# Substitutions in an antibody Fv against a zinc ribbon domain-containing protein

The target is a zinc ribbon domain-containing protein from Gemmatimonadota, possibly a single domain of it. The site comprises a strand, the loop and helix that follow it, and a second loop. All structures and binding outcomes here are computed, and none is measured.

Target sequence: MSDLIGHCPNCQTSIRSDHPYAWCSKCGAPLPAELKAGLNLPATAKPVERKITGPQVGFRVFSSGMLSWEELFADAARFASSVGRDQLINISHSEDDNEGVVTVWYWR

Starting Fv: VH: EVQLVESGGDLVKPGGSLKLSCAASRFLIAVYWLSWVRQTPDKRLEWVATISNGYDYIYYPDSVKGRFTISRDNAKNTLYLQMSSLRSEDTAMYYCARVRSSYLDYWGQGTSVTVSS VL: DVVMTQTPLSLPVSLGDQASISCRSSQSLLTSEGYSVLHWYLQKPGQSPKVLMYKASKRASGVSDRFSGSGSGTDFTLKISRVEAEDLGVYFCSQSLNKSITFGAGTKLELK

Here is the predicted structure of the unmutated complex.
Amino acid sequence: MSDLIGHCPNCQTSIRSDHPYAWCSKCGAPLPAELKAGLNLPATAKPVERKITGPQVGFRVFSSGMLSWEELFADAARFASSVGRDQLINISHSEDDNEGVVTVWYWR
Amino acid sequence: EVQLVESGGDLVKPGGSLKLSCAASRFLIAVYWLSWVRQTPDKRLEWVATISNGYDYIYYPDSVKGRFTISRDNAKNTLYLQMSSLRSEDTAMYYCARVRSSYLDYWGQGTSVTVSS
Amino acid sequence: DVVMTQTPLSLPVSLGDQASISCRSSQSLLTSEGYSVLHWYLQKPGQSPKVLMYKASKRASGVSDRFSGSGSGTDFTLKISRVEAEDLGVYFCSQSLNKSITFGAGTKLELK
Repeated sequence: MSDLIGHCPNCQTSIRSDHPYAWCSKCGAPLPAELKAGLNLPATAKPVERKITGPQVGFRVFSSGMLSWEELFADAARFASSVGRDQLINISHSEDDNEGVVTVWYWR
Repeated sequence: EVQLVESGGDLVKPGGSLKLSCAASRFLIAVYWLSWVRQTPDKRLEWVATISNGYDYIYYPDSVKGRFTISRDNAKNTLYLQMSSLRSEDTAMYYCARVRSSYLDYWGQGTSVTVSS
Repeated sequence: DVVMTQTPLSLPVSLGDQASISCRSSQSLLTSEGYSVLHWYLQKPGQSPKVLMYKASKRASGVSDRFSGSGSGTDFTLKISRVEAEDLGVYFCSQSLNKSITFGAGTKLELK
């Protein structure tokens, strides 16, 4: 059984000695040094990949490459139209001196 | 600095097949169009294939259309060229290159393909 | 197909000379956005090609201002104001109109 080490100062969730992270698992706040001292964290612990629940944001990148600017924008617009109005989040454009990029952001 | 490294060049017989790879580093291929260009023994440059970052656009000259297939694996940051029905005329140094605003801003060092009986 | 014609094919020079290389296309390379899709590459001995100029007149990063490009439509010129040893090699023009690429045959810049 794990021992109670203390509570997260941000959300008051119990932190027990088998807690595997340097941050609170409930609210994500960094744990203070006093609580971390009570944990048995590995010296080279790998990051734990968080599961993202709920609607996912997708994106598709359109780069000019061999296209004219007009062709680039037309492609991005066609894809944005195919995503659907309720799913479309944003269309962003960025460029440097030589390359244009349009990104379509949408709900999956 | 952007780096492209080709591999897989070899000596093959006419009618044979070969797959070239191009490993990219210090940039993500996912946002760039990529091309293959070859340099024949007479030192002429000949475009071979282009693929868009989203896979939607693939272009070949008539000299290789139907025999060569360009592909990419954005997760591995790698470009490929599958060559089949190879002919002696396909003998060349094969370069991969990054496309920027219709020009080829970085080229690899090349991999040599020789098609000979 | 767009044919690219370079002249001369060989250009012997002395260091310090001016040099001029011509590239002509069989079709206009001018886009509706007002620039030409004509590019120059330099292949030094033993190396792969590297971009030198793009859109006819713009220098690639790190390229000396001794290089200048001019022309529009079908006739293009690359000039080197004072040739240095590091400029020796083969110069290729290329076009990228209509999602295809063709190259000129090259101009070898070499010492007399």

Numbering is sequential along each chain. Residues marked heavy or light belong to the antibody, and all others to the target. Each mutant is compared with the parent, the best design so far.

Initially, heavy V31, W33 and N53 meet the V61–S63 strand, while heavy W33, V99 and S102 cover the G65–L67 loop. Salt bridges join heavy D56 to R60, heavy R100 to D96, and light K99 to E71.

## Light T31F

Light T31F leaves predicted binding about level. Threonine makes no steady contact, whereas phenylalanine lies against L67 and S68. The pose shifts and heavy V99 loses M66, which may offset the gain. The parent stays.

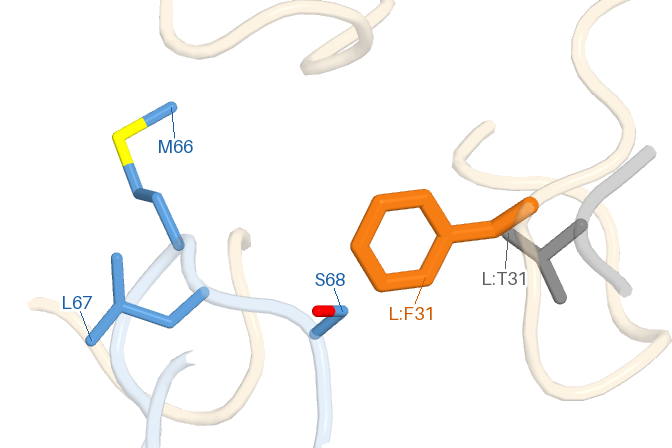
Light T31F near target M66, L67 and S68, with the old binder overlaid on the new pose (old side chain gray, new orange, target blue). Dashes in these pictures mark polar contacts in a single prediction; the text goes by what most predictions agree on, which may be fewer bonds.

## Heavy V99I

For heavy V99I, the binding outlook is likely neutral, and the parent stays. Valine rests against G65 and M66. Isoleucine is similarly hydrophobic, but this mutant cannot be placed reliably, so its contacts are unknown.

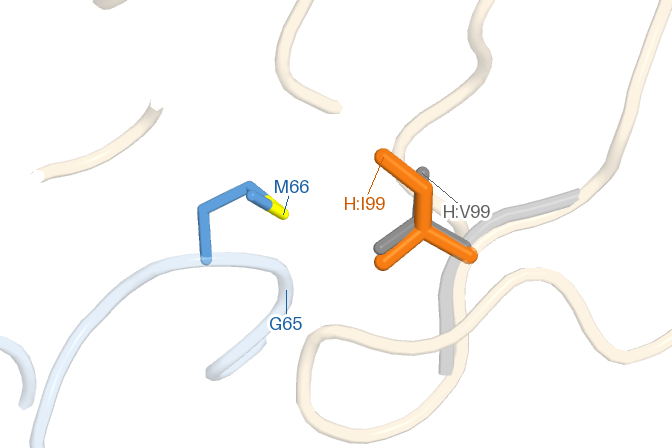
Heavy V99I near target G65 and M66, overlaid on the parent's pose.

## Heavy Y32S, W33E and N53D

With heavy Y32S, W33E and N53D, predicted affinity diminishes, and the mutant is dropped. Its pose is uncertain. In the parent, heavy Y32 only grazes S63, but heavy W33 covers G65–L67 and, like heavy N53, hydrogen-bonds to the strand. Carboxylates would remove those side-chain donors and be costly to bury.

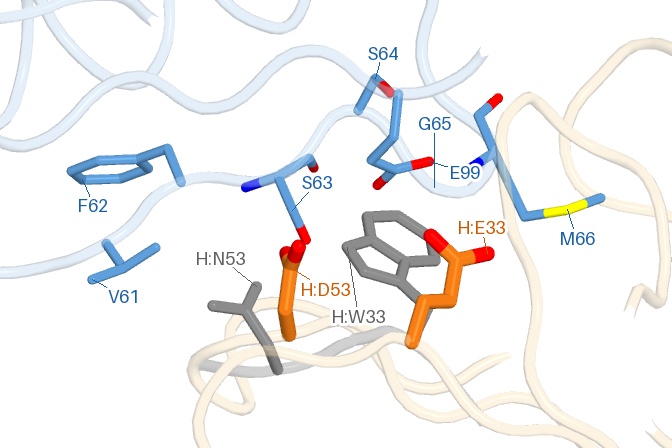
Heavy W33E and N53D near target V61–M66, overlaid on the parent's pose.

## Heavy V31L, Y32W and S102H

Judged against the parent, heavy V31L, Y32W and S102H confer improved predicted binding and are carried forward. Leucine keeps valine's contacts with V61 and S63, and tryptophan reaches E99. Histidine retains serine's backbone pairing with G65, covers M66 and L67, and hydrogen-bonds to the L67 backbone. Light E33 gains S68, while heavy Y103 loosens from N98. Fuller coverage of the loops plausibly helps, although no substitution is isolated.

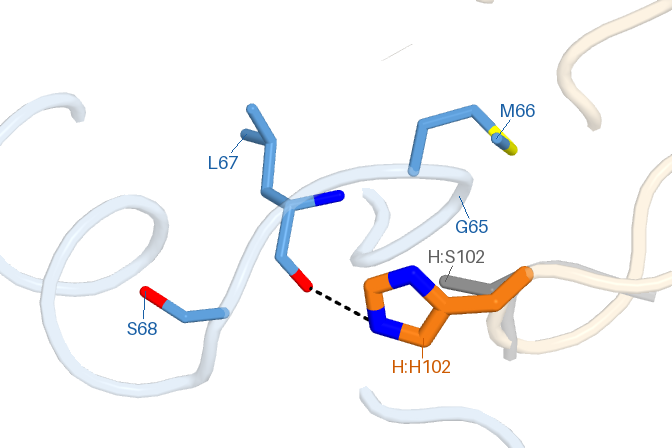
Heavy S102H near target G65–S68.

## Heavy N53D, heavy S101P and light S96T

The effect of heavy N53D, heavy S101P and light S96T on modelled engagement is a reduction, so the parent stays. No reliable pose emerges. Aspartate cannot donate asparagine's hydrogen bond to the V61 backbone. Proline lacks both the hydroxyl and the backbone NH of heavy S101, which bonds to N98 and E99. Light S96 only brushes M66.

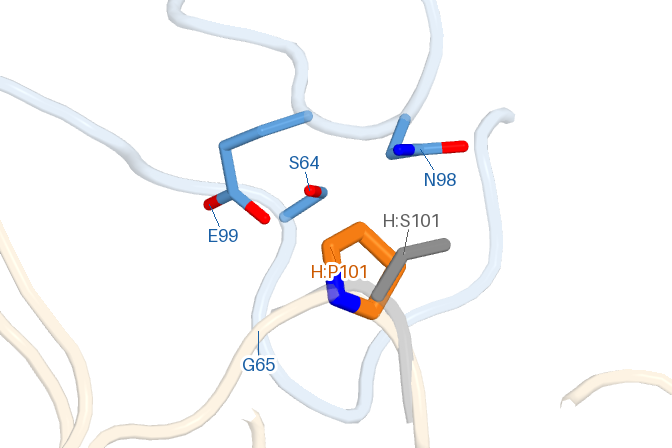
Heavy S101P near target N98 and E99, overlaid on the parent's pose.

## Heavy D56F, heavy S101W and light E33R

Heavy D56F, heavy S101W and light E33R move predicted binding downward and are discarded. Phenylalanine touches R60 without the salt bridge. Tryptophan spreads over S64, W69, N98 and E99 but loses serine's hydrogen bonds. Arginine still meets W69, though without glutamate's backbone bond or S68 contact. Light K55 gains a bond to the D97 backbone, and heavy L31 loses its bond to S63. Added bulk apparently does not repay the lost polar pairings.

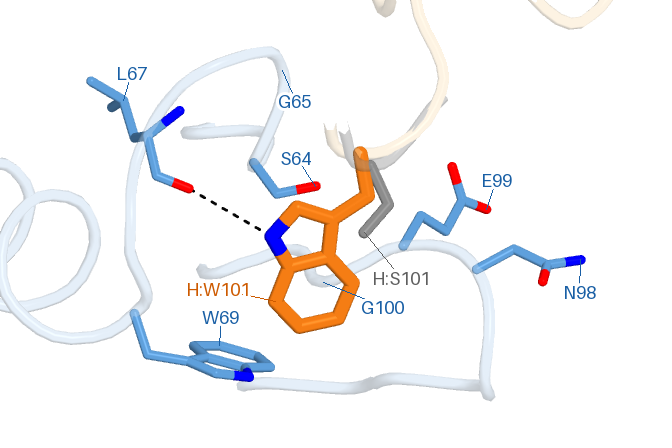
Heavy S101W near target S64, W69, N98 and E99, with the old binder overlaid on the new pose.

## Heavy V99I, heavy H102Y and light K99Y

For heavy V99I, heavy H102Y and light K99Y, the outlook is likely neutral, and the parent stays. Isoleucine matches valine's contacts. Heavy Y102 keeps histidine's and adds a bond to the S68 backbone. Light Y99 trades the E71 salt bridge for a hydrogen bond and contact with M66 and L67, perhaps an even exchange.

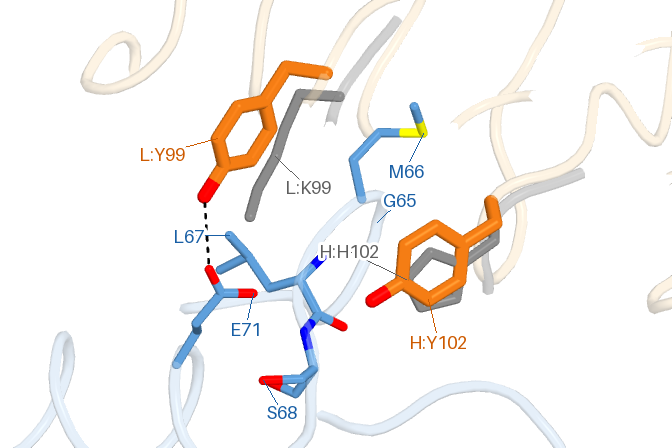
Heavy H102Y and light K99Y near target G65–S68 and E71.

## Heavy Y57F, heavy R100S and light S96H

With heavy Y57F, heavy R100S and light S96H, predicted affinity falls, and the mutant is set aside. Its placement is doubtful. Phenylalanine lacks the hydroxyl that bonds to D75, serine cannot form the salt bridge to D96, and histidine might crowd M66.

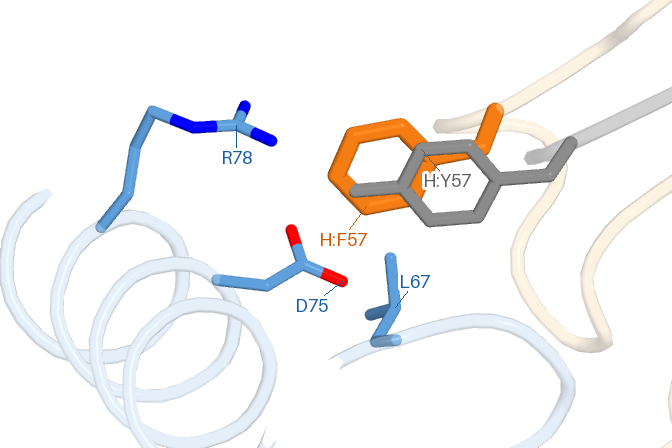
Heavy Y57F near target L67, D75 and R78.

## Heavy N53V, heavy Y57M and light S96G

Against the parent, heavy N53V, heavy Y57M and light S96G confer weaker predicted binding and are not kept. The pose is unresolved, but valine and methionine cannot reproduce the side-chain hydrogen bonds to V61 and D75. Glycine removes a side chain that scarcely meets M66.

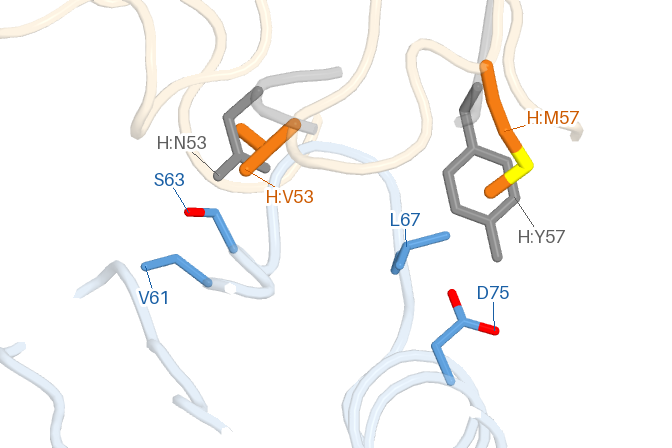
Heavy N53V and Y57M near target V61, S63, L67 and D75, overlaid on the parent's pose.

## Heavy V99I

With heavy V99I alone on the current parent, modelled engagement is comparable, and valine stays. Isoleucine lies against the same G65 and M66, so its extra carbon seems to add little.

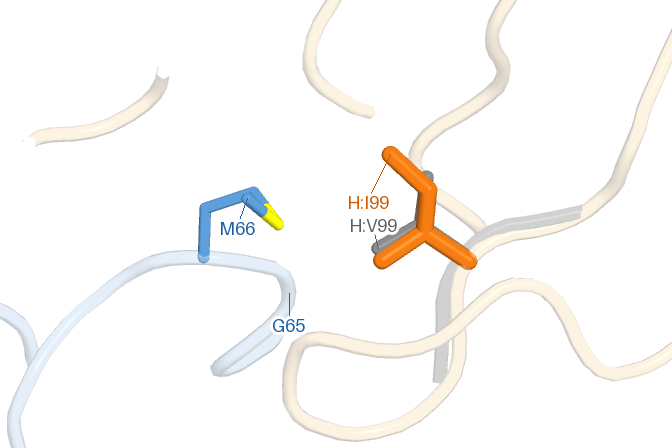
Heavy V99I near target G65 and M66, with the old binder overlaid on the new pose.

## Heavy W32Y, L34M and H102Y

Heavy W32Y, L34M and H102Y move predicted binding in neither direction, leaving the parent in place. Heavy Y32 only skims S63 and E99, where tryptophan rests against E99, while heavy Y102 again adds the S68 backbone bond. These differences may cancel. Neither residue at heavy 34 steadily touches the target.

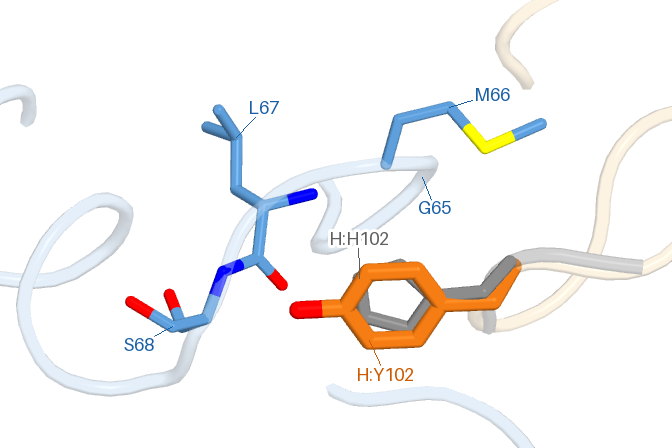
Heavy H102Y near target G65–S68.

## Heavy R100Y, heavy S101T and light S96T

For heavy R100Y, heavy S101T and light S96T, the outlook is likely negative, and the parent stays. No dependable pose is found. Tyrosine removes the charge paired with D96. The threonines keep serine's hydroxyl, but their branching might crowd N98 or M66.

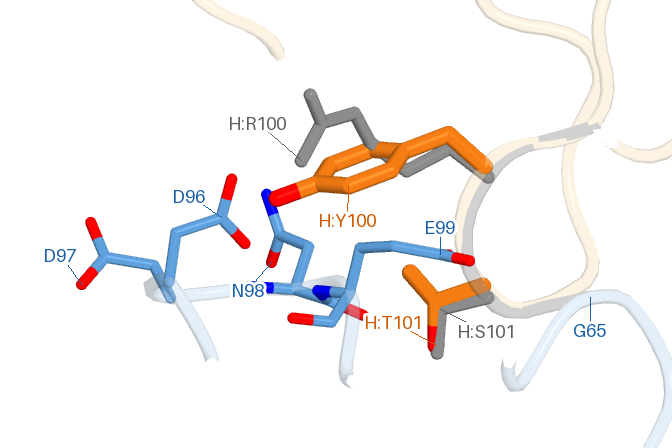
Heavy S101T and R100Y near target D96–E99, overlaid on the parent's pose.

## Heavy D56P, heavy Y103P and light K99D

With heavy D56P, heavy Y103P and light K99D, predicted affinity declines, and the mutant is dropped. Although the pose is uncertain, the partners of both R60 and E71 are gone, and light D99 could repel E71. Heavy Y103 hardly touches N98, but the prolines may distort their loops.

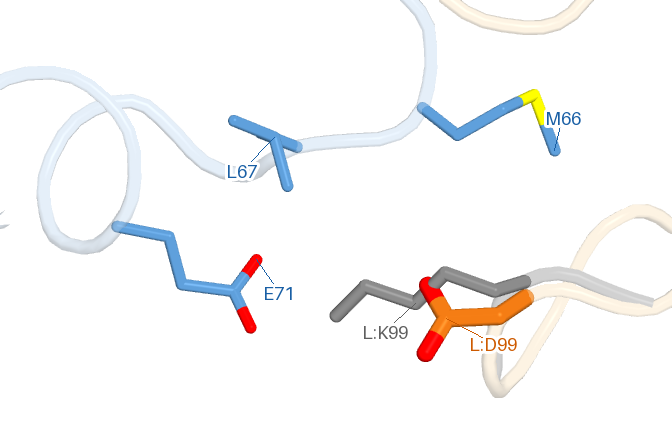
Light K99D near target M66, L67 and E71, overlaid on the parent's pose.

## Heavy W32D, heavy R100S and light S96Y

Judged against the parent, heavy W32D, heavy R100S and light S96Y confer diminished predicted binding and are discarded. The mutant cannot be placed with confidence. Replacing the ring beside E99 with an acid, while removing the arginine paired with D96, probably suits this acidic loop poorly. Tyrosine also adds bulk near M66.

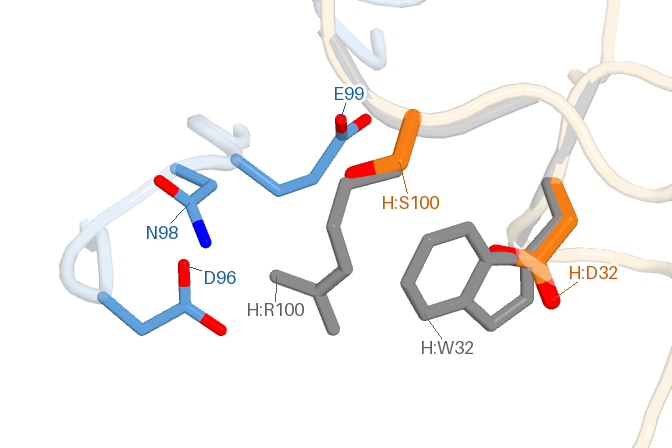
Heavy R100S and W32D near target D96, N98 and E99, overlaid on the parent's pose.

## Heavy G54A

Heavy G54A has no clear effect on modelled engagement, and the parent stays. Alanine, like glycine, only grazes R60, so a methyl group appears tolerated but unproductive.

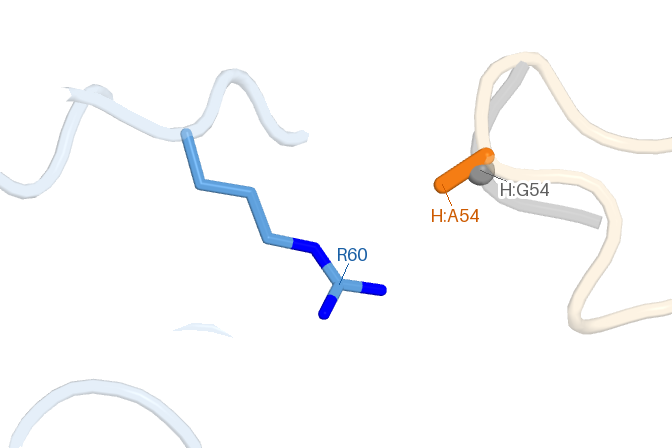
Heavy G54A near target R60, with the old binder overlaid on the new pose.

## Heavy S101N

Heavy S101N leaves predicted binding about level and is not adopted. Asparagine reproduces serine's contact with N98 and its hydrogen bonds to N98 and E99, suggesting that either small polar residue serves.

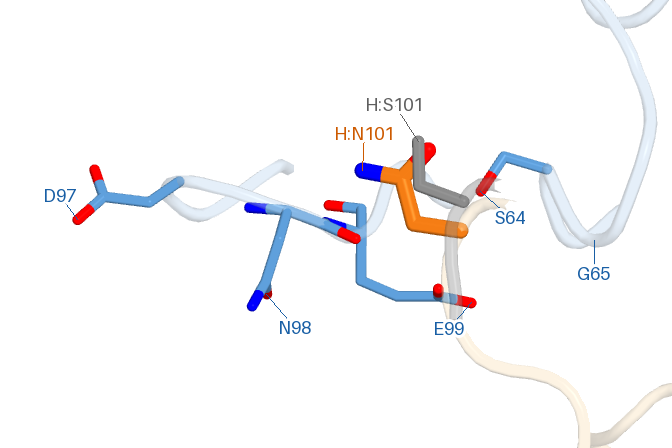
Heavy S101N near target S64, G65 and D97–E99.

## Heavy G54N

For heavy G54N, the predicted outlook is strongly positive, and this mutant becomes the parent. Where glycine only grazes R60, asparagine bonds to it through its own backbone, and its side chain bonds to the V61 backbone. Heavy W33 and N53 also close against S63, the latter adding a bond to its backbone. Since alanine brings no gain, the amide's pairing with the strand is the likely cause.

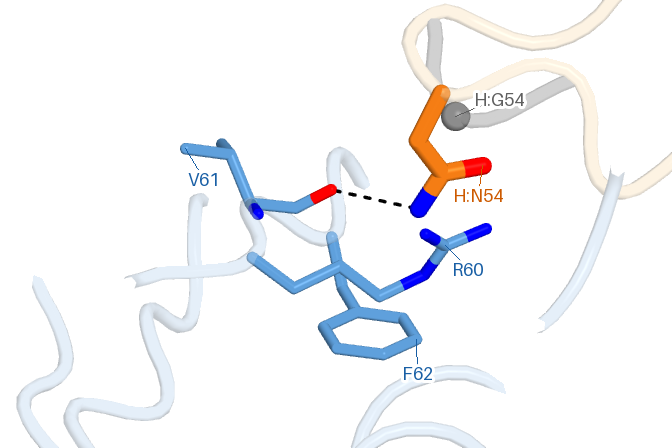
Heavy G54N near target R60–F62, with the old binder overlaid on the new pose.

## Heavy A30L, heavy V99I and light T31F

With heavy A30L, heavy V99I and light T31F, predicted affinity improves, and all three are kept. Leucine reaches V61 and phenylalanine reaches S68, each replacing a residue without steady contact. Isoleucine retains G65 and M66, and light K55 gains a hydrogen bond to N98. Heavy V99I and light T31F are each neutral on earlier parents, which hints at heavy A30L, but it is never tested alone.

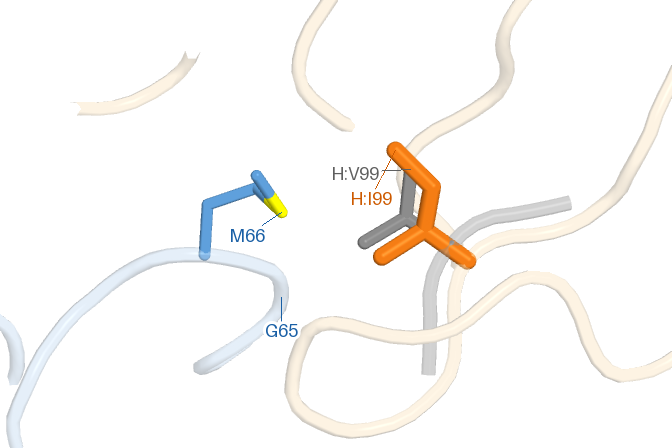
Heavy V99I near target G65 and M66.

## The resulting design and what the target favors

The best design carries heavy A30L, V31L, Y32W, G54N, V99I and S102H with light T31F. Its modelled interface is confident, and its predicted binding far exceeds that of the starting Fv.

Final Fv: VH: EVQLVESGGDLVKPGGSLKLSCAASRFLILLWWLSWVRQTPDKRLEWVATISNNYDYIYYPDSVKGRFTISRDNAKNTLYLQMSSLRSEDTAMYYCARIRSHYLDYWGQGTSVTVSS VL: DVVMTQTPLSLPVSLGDQASISCRSSQSLLFSEGYSVLHWYLQKPGQSPKVLMYKASKRASGVSDRFSGSGSGTDFTLKISRVEAEDLGVYFCSQSLNKSITFGAGTKLELK

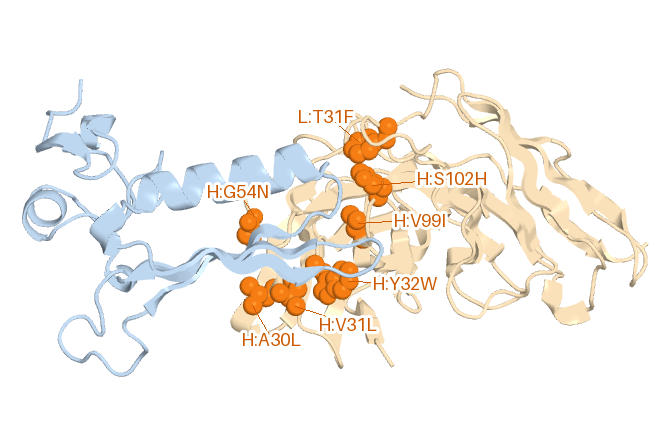
The final complex, with the target pale blue, the binder pale orange and side chains that differ from the start as orange spheres.

The predictions favor hydrogen bonding along the R60–S63 strand, most clearly from asparagine at heavy 54, alongside heavy N53 and W33. They also favor hydrophobic or aromatic cover around it: leucine at heavy 30 against V61, tryptophan at heavy 33 over G65–L67, valine or isoleucine at heavy 99, and histidine or tyrosine at heavy 102. Heavy 101 accommodates serine or asparagine beside N98.

At the rim, the favored designs keep heavy D56 against R60, heavy R100 against D96, heavy Y57 against D75, and a hydrogen-bond donor at light 99 against E71. The predictions disfavor mutants that put acids near E71 or E99, introduce loop prolines, replace light S96, or give up several polar pairings at once. These cautions come from combined substitutions, mostly with uncertain poses, so the cost of each alone is unknown.